The target was the ABC-type transporter ATP-binding protein EcsA.

Target sequence: MDAKGERAAPVLSVKQVVKTFGEKRAVNGVSLEVMPGDIFGFVGHNGAGKTTLIRAIVGVAGFDEGDIRVVGQSVRTDALACKRVCAYVPDNPDVYEFLTGIQYLNYISDVFEVPADTRRERIRAHADRLGLTSALGDLVSSYSHGMRQKLVLIGALVHDPALLVLDEPFVGLDPEASFHVKEMLRELAGRGSAVFFSSHVLEVVEKLCNKVAIIKQGELRACGPTSEVVGDESLEDVFLDMIERDVQGARGADGMRGIDDAHRAQGSQGAHGVGEPREGREVDAARASRSAQTGRTGCGRRS

Starting minibinder sequence: MKRKRNEENLTPEEKEFLKELKELMIHIAEFGPDGLRPILKKYSNEQIRRIMLDGGYSDNQADHLLLIK

In silico complex, binder last:
């Protein structure tokens, strides 16, 4: 809330979004808003629905129900307008390896119609800051994972997005690069843009993000200002408490009056059949099985 | 399937799409993105992802292209 008591319009609005793969609701009635200046952390285990929702937000994948708006425009009907103001940094920086770094940055700048003088200044500033300048003339095939991550981030920032969406952005970065990336995100948010990123590194989320949402099995379990979600605990403790409650609920319901069903039914009543737990990629399920858990009602409340 | 990534799973039209895509991307400085968007409109986002994965690209490379569409 600003000093005038008026709330700005959200940069990102997600309303009751559902995405189903077979019988699995990978995203199950998710609602959240990201405001100008927010650094919004989106927390959950692998397979909880994070990448599925992110891909829907940035317009590279569809969704079955609900509404997603970027700067008030529907990602479904106004896709190009949304993409022009949105930047996306995926979890693996698999840039086309047949380009040089500078060819990639010019390609992105051309797509987003960044003027030549403006792009040169921004590329220089960001590349200098991340220590990538001397490598821009080299083929991306020669880049380390960390160098590719830096390159993709520079590309995302070159067109000064209103919404920056990042999927696991700190994985694979050395500490110095991570520090600079965090500062760059704070600066972008300080200029009024919105930052929305997924992470399983809870300490980073707690320290960097002013708002957080916790997703488990496609559903929001908590959402709001970080201080309110965490309270006197840590984000890790809140997350672990949610896992523990779910395990106890599943195990203790054998004599059963539907305690588990009551919690679940409030959010997604008899929607669709429950399919196999696969989300289209195999490895996630094995590694993600010990994370995530319970939240409260969805993130429809704004602070 | 030992040939699955490039030939068995792709129609002749889809192979031509991948060849054209790569050539336009290599020469982007000469042609700009205006050459890319028309060929991308031939297919839905899901079809583009499938075609690229069958052609040996990663999911993230497909995402990157779909951001431009």
């Amino acid at each position: 809330m600003d000093a005038k008591g008026e709330r700005a319009a959200p940069v990102l609005s997600v309303k009751q979004v559902v995405k189903t793969f077979g019988e699995k609701r990978a995203v199950n009635g998710v609602s959240l808003e990201v405001m100008p200046g927010d650094i919004f952390g989106f927390v959950g285990h692998n397979g909880a629905g994070k990448t599925t929702l992110i891909r829907a937000i940035v317009g590279v994948a569809g969704f079955d129900e609900g509404d997603i708006r970027v700067v008030g425009q529907s990602v479904r009907t106004d896709a190009l307008a949304c993409k022009r103001v949105c930047a996306y940094v995926p979890d693996n920086p698999d840039v086309y390896e047949f380009l040089t770094g500078i060819q990639y940055l010019n390609y992105i700048s051309d797509v987003f119609e960044v003027p030549a003088d403006t792009r040169r200044e921004r590329i220089r500033a960001h590349a200098d800051r991340l220590g990538l300048t001397s490598a821009l003339g080299d083929l991306v095939s020669s880049y380390s994972h960390g160098m590719r991550q830096k390159l993709v981030l520079i590309g995302a920032l070159v067109h000064d997005p209103a919404l920056l969406v990042l999927d696991e952005p700190f994985v694979g970065l050395d500490p110095e690069a991570s520090f600079h990336v965090k500062e760059m995100l704070r600066e972008l948010a300080g200029r009024g843009s919105a930052v929305f990123f997924s992470s399983h590194v809870l300490e980073v989320v707690e320290k960097l993000c002013n708002k957080v949402a916790i997703i488990k099995q496609g559903e929001l379990r908590a959402c709001g200002p970080t201080s309110e979600v965490v309270g006197d605990e840590s984000l890790e403790d809140v997350f672990l408490d949610m896992i523990e409650r779910d395990v106890q609920g599943a195990r203790g319901a054998d004599g059963m009056r539907g305690i588990d069903d009551a919690h679940r039914a409030q959010g997604s009543q008899g929607a669709h059949g429950v399919g196999e737990p696969r989300e289209g990629r195999e490895v996630d399920a094995a590694r993600a099985s010990r994370s995530a858990q319970t939240g409260r009602t969805g993130c429809g409340r704004r602070s | 399937m030992k040939r699955k990534r490039n030939e068995e799973n792709l129609t002749p039209e889809e192979k031509e799409f991948l060849k054209e895509l790569k050539e336009l991307m290599i020469h982007i400085a000469e042609f700009g993105p205006d050459g890319l968007r028309p060929i991308l409109k031939k297919y839905s986002n899901e079809q583009i992802r499938r075609i690229m994965l069958d052609g040996g690209y990663s999911d993230n490379q497909a995402d990157h292209l779909l951001l431009i569409k």

All structures and binding effects described here were predicted by computation, and none was measured.

The first mutant changed binder arginine 37 to tyrosine and serine 58 to proline. Arg37 had only grazed target Leu80 and Val111, whereas Ser58, in a loop, had hydrogen-bonded to target Asp94. The mutant was predicted to associate less readily than the starting design, which remained the incumbent, or best design so far. It could not be placed reliably on the target. Proline lacks a hydroxyl and constrains the backbone, so it may have cost the bond to Asp94, although neither change was tested alone.

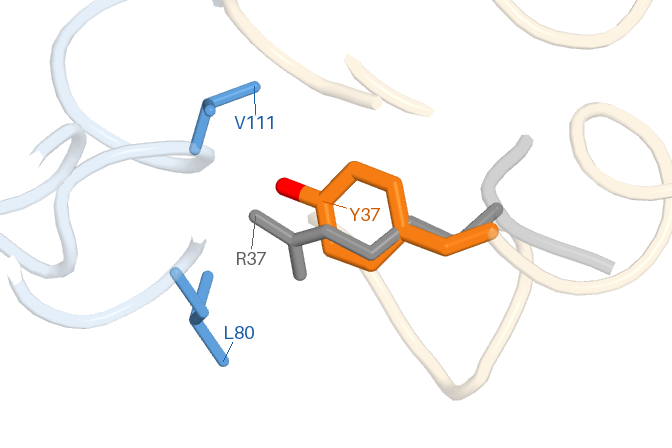
Arginine 37 to tyrosine beside target Leu80 and Val111, with the old side chain gray, the new one orange and target residues blue. In every panel, a dashed line is a polar contact in that particular model; some don't hold up in repeat predictions, and the text doesn't count them.

Binder lysine 22 to phenylalanine was next paired with aspartate 63 to glutamine. Lys22, in helix 2, had rested on target Phe98; Asp63, in helix 5, had touched target Val60 and Tyr88 and formed a salt bridge with Arg55. Predicted affinity went down, and the incumbent stayed. No dependable binding geometry emerged, but a neutral glutamine could not have preserved the salt bridge, which offered one explanation.

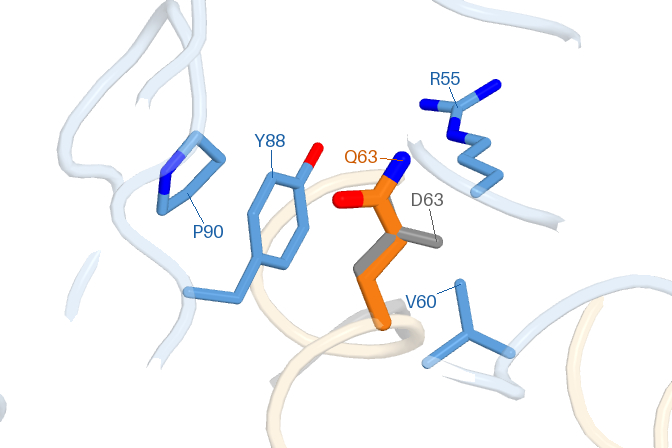
Aspartate 63 to glutamine, overlaid on the earlier pose, with target Arg55, Val60, Tyr88 and Pro90.

A single change, proline 33 to alanine, altered a residue in binder helix 3 that had lain against target Asp110 and Val111. It was expected to raise affinity, and this mutant became the incumbent. Ala33 kept only the Val111 contact, while binder Asp63 stopped packing against target Arg55. These losses did not explain the gain; possibly alanine suited the helix better while still offering Val111 a small nonpolar surface.

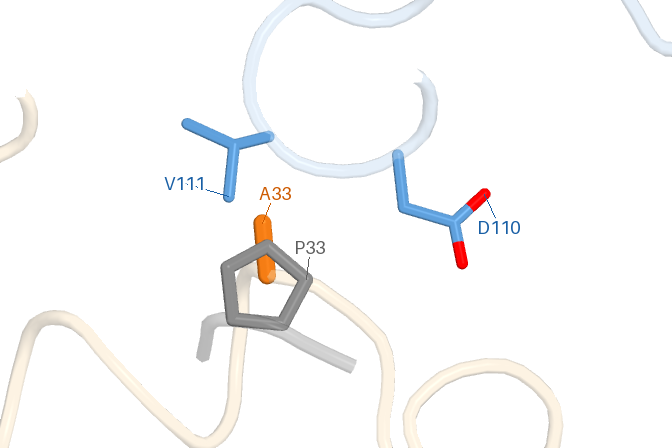
Proline 33 to alanine beside target Asp110 and Val111.

The same binder position, now touching target Val111, underwent the change alanine 33 to asparagine. This mutant was predicted to associate less readily, so alanine was retained. Asn33 found no stable partner. Binder Ala29 reached target Gln103, but binder Arg37 lost a hydrogen bond to the target's Val111 backbone, and binder Ile68 left target Tyr107. A polar amide probably matched the valine less well than either proline or alanine had.

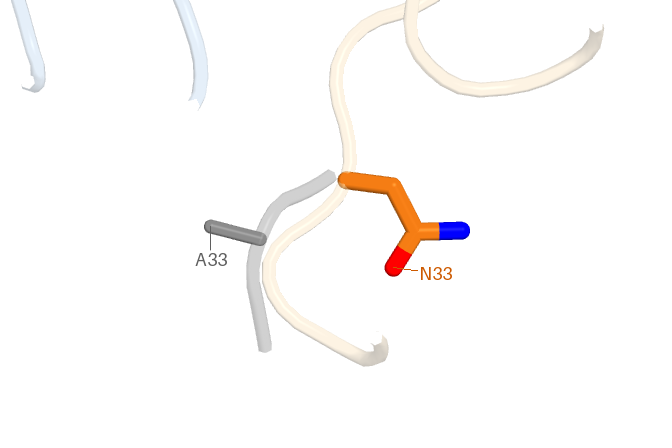
Alanine 33 to asparagine, with the earlier binder overlaid on the new pose and no target residue near enough to draw.

The next mutant combined binder tyrosine 57 to phenylalanine with asparagine 60 to histidine. Loop residue Tyr57 had packed against target Tyr96 and Phe98; Asn60, in helix 5, had touched target Asn92 and Asp94 and hydrogen-bonded to the Asn92 backbone. Computed affinity rose sharply, and both changes were carried forward. In a shifted pose, Phe57 kept both aromatic partners, while His60 met target Tyr88 and hydrogen-bonded to Asp94. Binder Met25 also gained target Leu99, and the backbone of binder Ile26 bonded to target Gln103. Histidine's ability to combine ring packing with hydrogen bonding may have favored this arrangement, though the contributions of the two changes could not be separated.

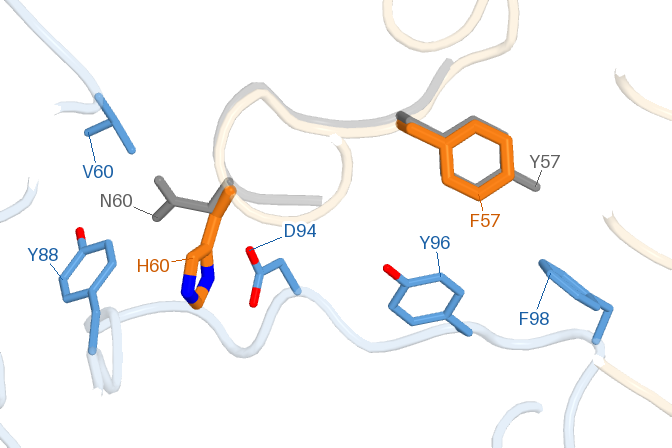
Asparagine 60 to histidine and tyrosine 57 to phenylalanine, overlaid in the new pose, with target Val60, Tyr88, Asp94, Tyr96 and Phe98.

Binder histidine 60 to glutamine then replaced the ring that had contacted target Tyr88 and Asp94. The change was expected to lower affinity greatly and was discarded. Gln60 still touched both residues but made no hydrogen bond to Asp94. Because this change stood alone, it showed that the side chain at position 60 mattered in the model, probably through that bond and the fit of the ring.

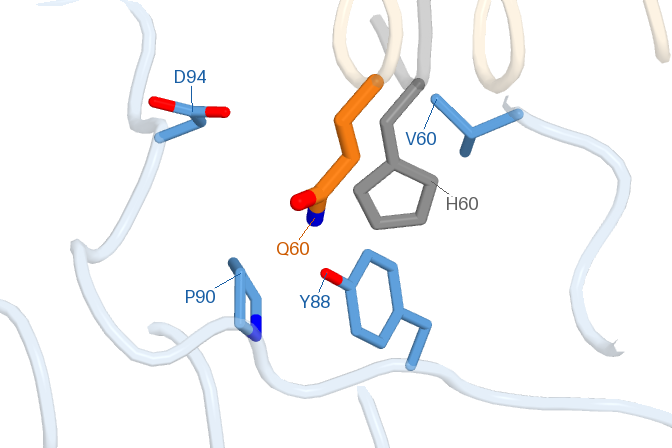
Histidine 60 to glutamine among target Val60, Tyr88, Pro90 and Asp94.

Another mutant joined histidine 60 to glutamate with leucine 67 to isoleucine, both in binder helix 5. His60 had bonded to target Asp94, and Leu67 had nestled among target Leu80, Arg84, Val111 and Phe112. The mutant was predicted to associate far less readily, leaving the incumbent in place. The pose shifted, with Glu60 close to the similarly charged Asp94 and Ile67 against target Val60 and Tyr88. Charge repulsion was a likely cost, and isoleucine's branching near the backbone may have fitted the leucine site poorly.

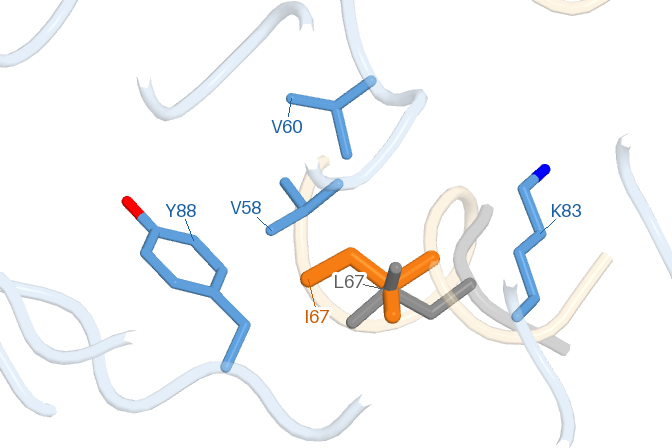
Leucine 67 to isoleucine, overlaid in the new pose, with target Val58, Val60, Lys83 and Tyr88.

Binder arginine 49 to methionine was tried with leucine 67 to alanine. Arg49, in helix 4, had sat near the positive charge of target Lys83, while Leu67 had occupied the largely nonpolar patch around target Leu80 and Phe112. Modelled affinity fell steeply, and neither change was kept. The binder shifted, Met49 had no lasting contact, and Ala67 only brushed target Val58, Val60, Lys83 and Tyr88. Any relief of charge repulsion was apparently outweighed, plausibly by the loss of leucine's bulk.

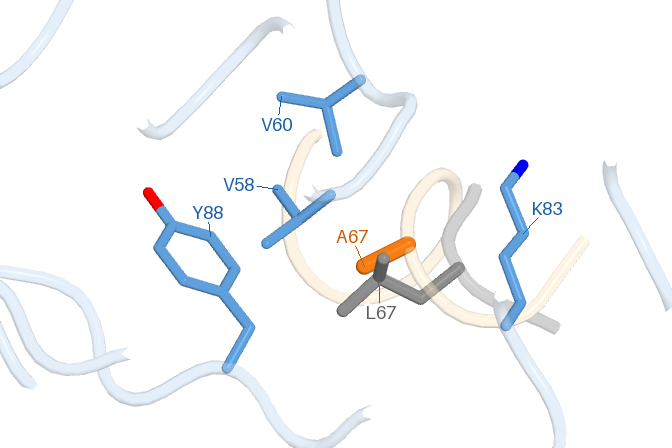
Leucine 67 to alanine, overlaid in the new pose, with target Val58, Val60, Lys83 and Tyr88.

In binder helix 5, aspartate 63 to phenylalanine accompanied leucine 65 to lysine. In the incumbent, Asp63 formed a salt bridge with target Lys83, and the Leu65 backbone hydrogen-bonded to target Tyr107. The pair was expected to weaken binding severely and was set aside. The modelled complex was too uncertain to assign contacts. Removing the salt bridge and placing a charge near an aromatic surface were both possible causes.

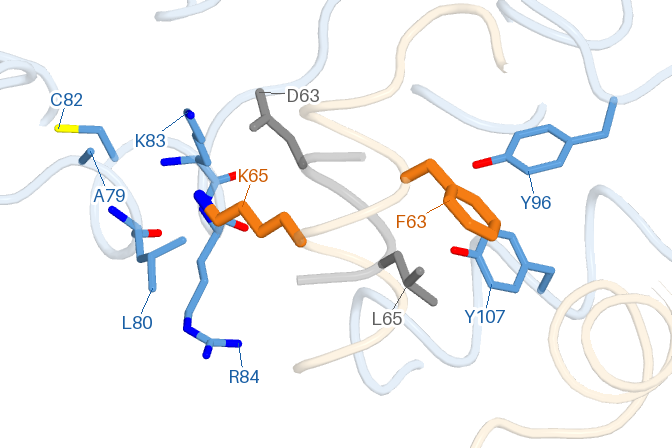
Aspartate 63 to phenylalanine and leucine 65 to lysine, overlaid on the earlier pose, with target residues including Leu80, Lys83, Arg84, Tyr96 and Tyr107.

The following mutant carried binder isoleucine 26 to glutamate and serine 58 to threonine. Ile26, in helix 2, had leaned on target Phe98 and bonded through its backbone to Gln103; Ser58 had bonded to target Asp94. Association was predicted to be much less favorable, and the incumbent stood. The binder adopted a different pose, in which Thr58 preserved the Asp94 bond but Glu26 scarcely reached Phe98. This suggested, without isolating the cause, that a carboxylate was a poor partner for that ring.

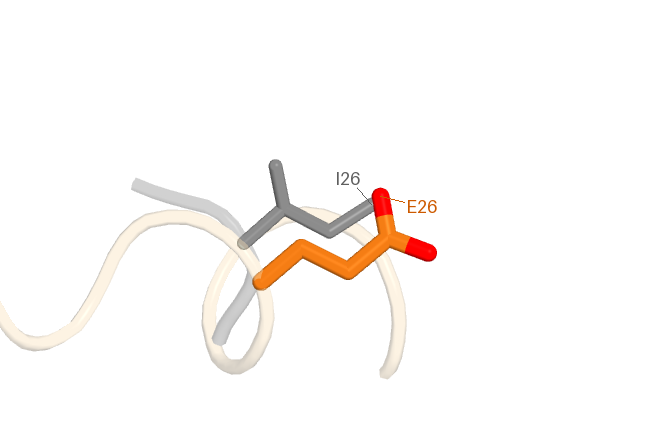
Isoleucine 26 to glutamate, with the earlier binder overlaid on the new pose and no target residue near enough to draw.

Binder phenylalanine 57 to aspartate was combined with isoleucine 68 to proline. Phe57 had contacted target Tyr96 and Phe98, and Ile68, in helix 5, had contacted target Tyr107 and Val111. Predicted affinity dropped markedly, so both changes were abandoned. With no trustworthy pose, the explanation rested on chemistry: aspartate would have put a charge against aromatic rings, and proline could have distorted the end of the helix.

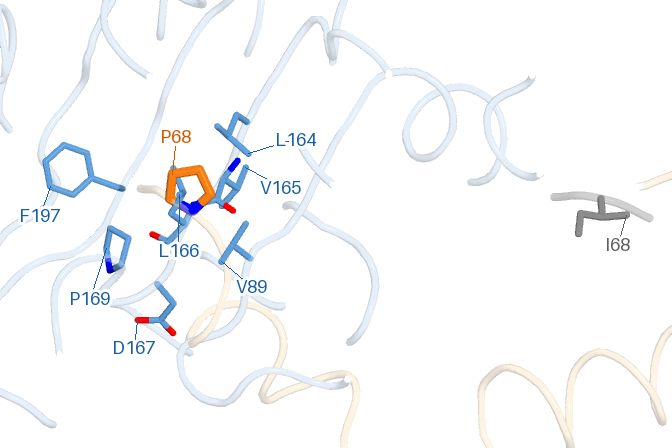
Isoleucine 68 to proline, overlaid on the earlier pose, with target residues including Val89, Leu164, Leu166 and Phe197.

Binder methionine 25 to aspartate came together with leucine 65 to tyrosine. From helix 2, Met25 had reached target Tyr96, Phe98, Leu99 and Tyr107, the last of which also bonded to the binder's Leu65 backbone. These changes were expected to reduce affinity substantially and were not adopted. The binder lay differently, with Asp25 and Tyr65 each touching only target Tyr96. A short, charged side chain probably could not replace methionine in that hydrophobic cluster, though the bulky tyrosine may also have contributed.

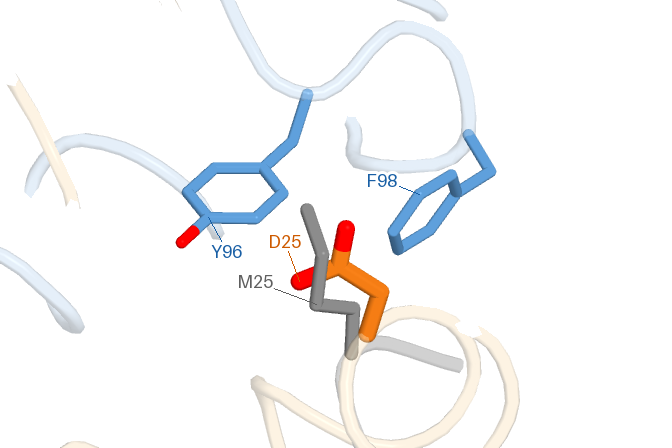
Methionine 25 to aspartate, overlaid in the new pose, with target Tyr96 and Phe98.

Binder helix 5 next received aspartate 59 to phenylalanine and isoleucine 68 to valine. Asp59 had rested on target Val60, and Ile68 had spanned target Tyr107 and Val111. The mutant was predicted to associate much less readily than the incumbent and was dropped. In a shifted pose, Phe59 had no consistent partner, Val68 retained only Val111, and binder His60 lost target Tyr88. Valine may have been too short to span both partners, while the new ring offered no evident compensation.

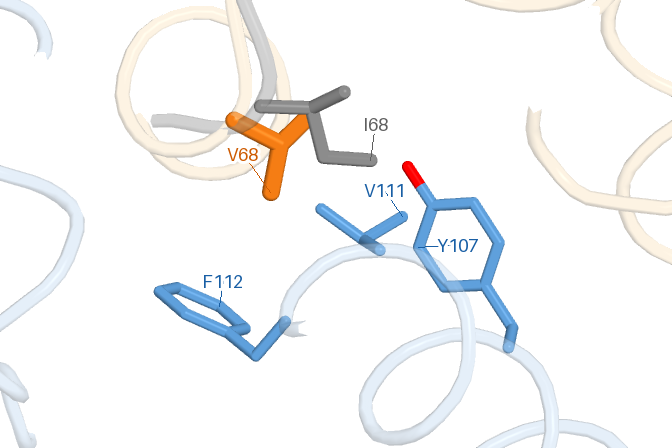
Isoleucine 68 to valine, overlaid in the new pose, with target Tyr107, Val111 and Phe112.

Binder lysine 19 to glutamate was paired with leucine 65 to methionine. Lys19, in helix 2, had made no persistent target contact, and Leu65 had engaged target Tyr107 through its backbone. Computed affinity went up, making this mutant the incumbent. Glu19 likewise lacked a partner, whereas Met65 packed against Tyr107 in place of the backbone bond, and binder His64 gained contact with the same ring. Flexible methionine may have improved the local fit, although an indirect effect of the charge reversal could not be excluded.

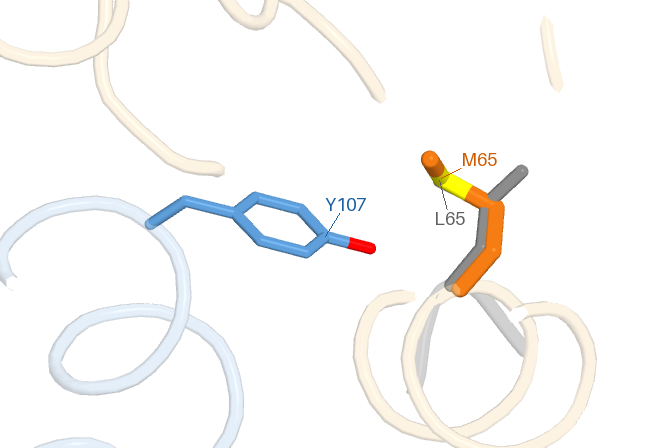
Leucine 65 to methionine beside target Tyr107.

A further mutant changed binder lysine 22 to methionine and methionine 65 to valine, residues that had lain against target Phe98 and Tyr107, respectively. It was expected to lower affinity greatly, and the incumbent was retained. Its position on the target was unresolved. Valine's shorter reach and weaker helix preference were plausible liabilities, but the loss of Lys22 could also have mattered.

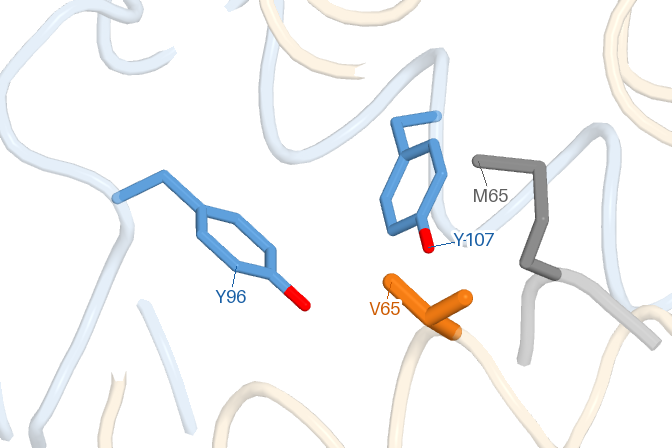
Methionine 65 to valine, overlaid on the earlier pose, with target Tyr96 and Tyr107.

Binder lysine 22 to leucine was tested with aspartate 59 to glutamate. Lys22 had touched target Phe98, and Asp59 had touched target Val60. The mutant was predicted to associate far less readily, and neither change was carried forward. No reliable pose was obtained, and the earlier contacts did not explain so large a loss.

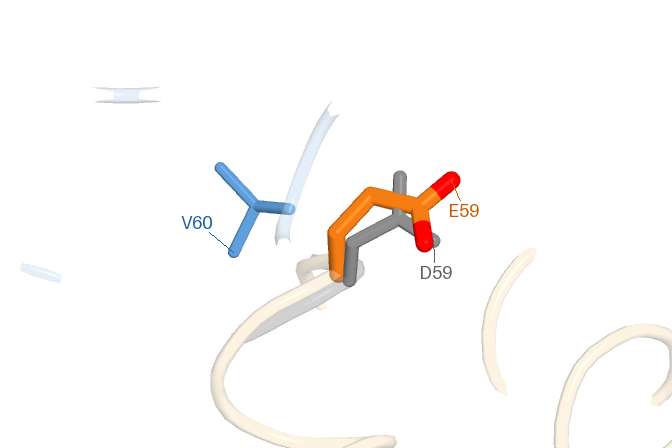
Aspartate 59 to glutamate, overlaid on the earlier pose, with target Val60.

The best design overall therefore carried lysine 19 to glutamate, proline 33 to alanine, tyrosine 57 to phenylalanine, asparagine 60 to histidine and leucine 65 to methionine. It was predicted to bind far better than the starting design, through a confidently modelled interface.

Final sequence: MKRKRNEENLTPEEKEFLEELKELMIHIAEFGADGLRPILKKYSNEQIRRIMLDGGFSDHQADHMLLIK

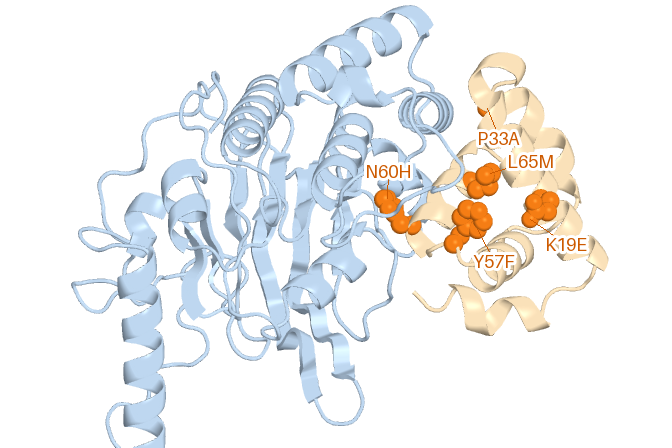
The whole final complex, with the target pale blue, the binder pale orange and side chains that differ from the start as orange spheres.

Taken together, the predictions favored a binder that covered the target's Tyr96, Phe98, Leu99 and Tyr107 with nonpolar side chains, supplied here by Met25, Ile26, Phe57 and Met65. Binder His64, Leu67 and Ile68 extended that cover across target Val111 and its neighbours, with leucine and isoleucine apparently providing suitable size and shape. At binder position 33, small alanine was preferred to both proline and asparagine.

The favored polar contacts were hydrogen bonds from binder Ser58 and His60 to target Asp94, and a salt bridge from binder Asp63 to target Lys83. Histidine at position 60 had the clearest support, since even glutamine, which preserved its packing partners, fared far worse.

The predictions disfavored mutants that put acidic residues at binder positions 25, 26 or 57, facing aromatic rings, or at 60, facing target Asp94. They also disfavored mutants that shortened or reshaped binder Leu67 or Ile68, introduced proline at 58 or 68, removed the charge at 63, or replaced Lys22 or Asp59. Lysine, tyrosine and valine at binder position 65 likewise appeared only in poorer mutants. Each of these cautions came from paired changes, and so applied more firmly to the combinations than to any one residue.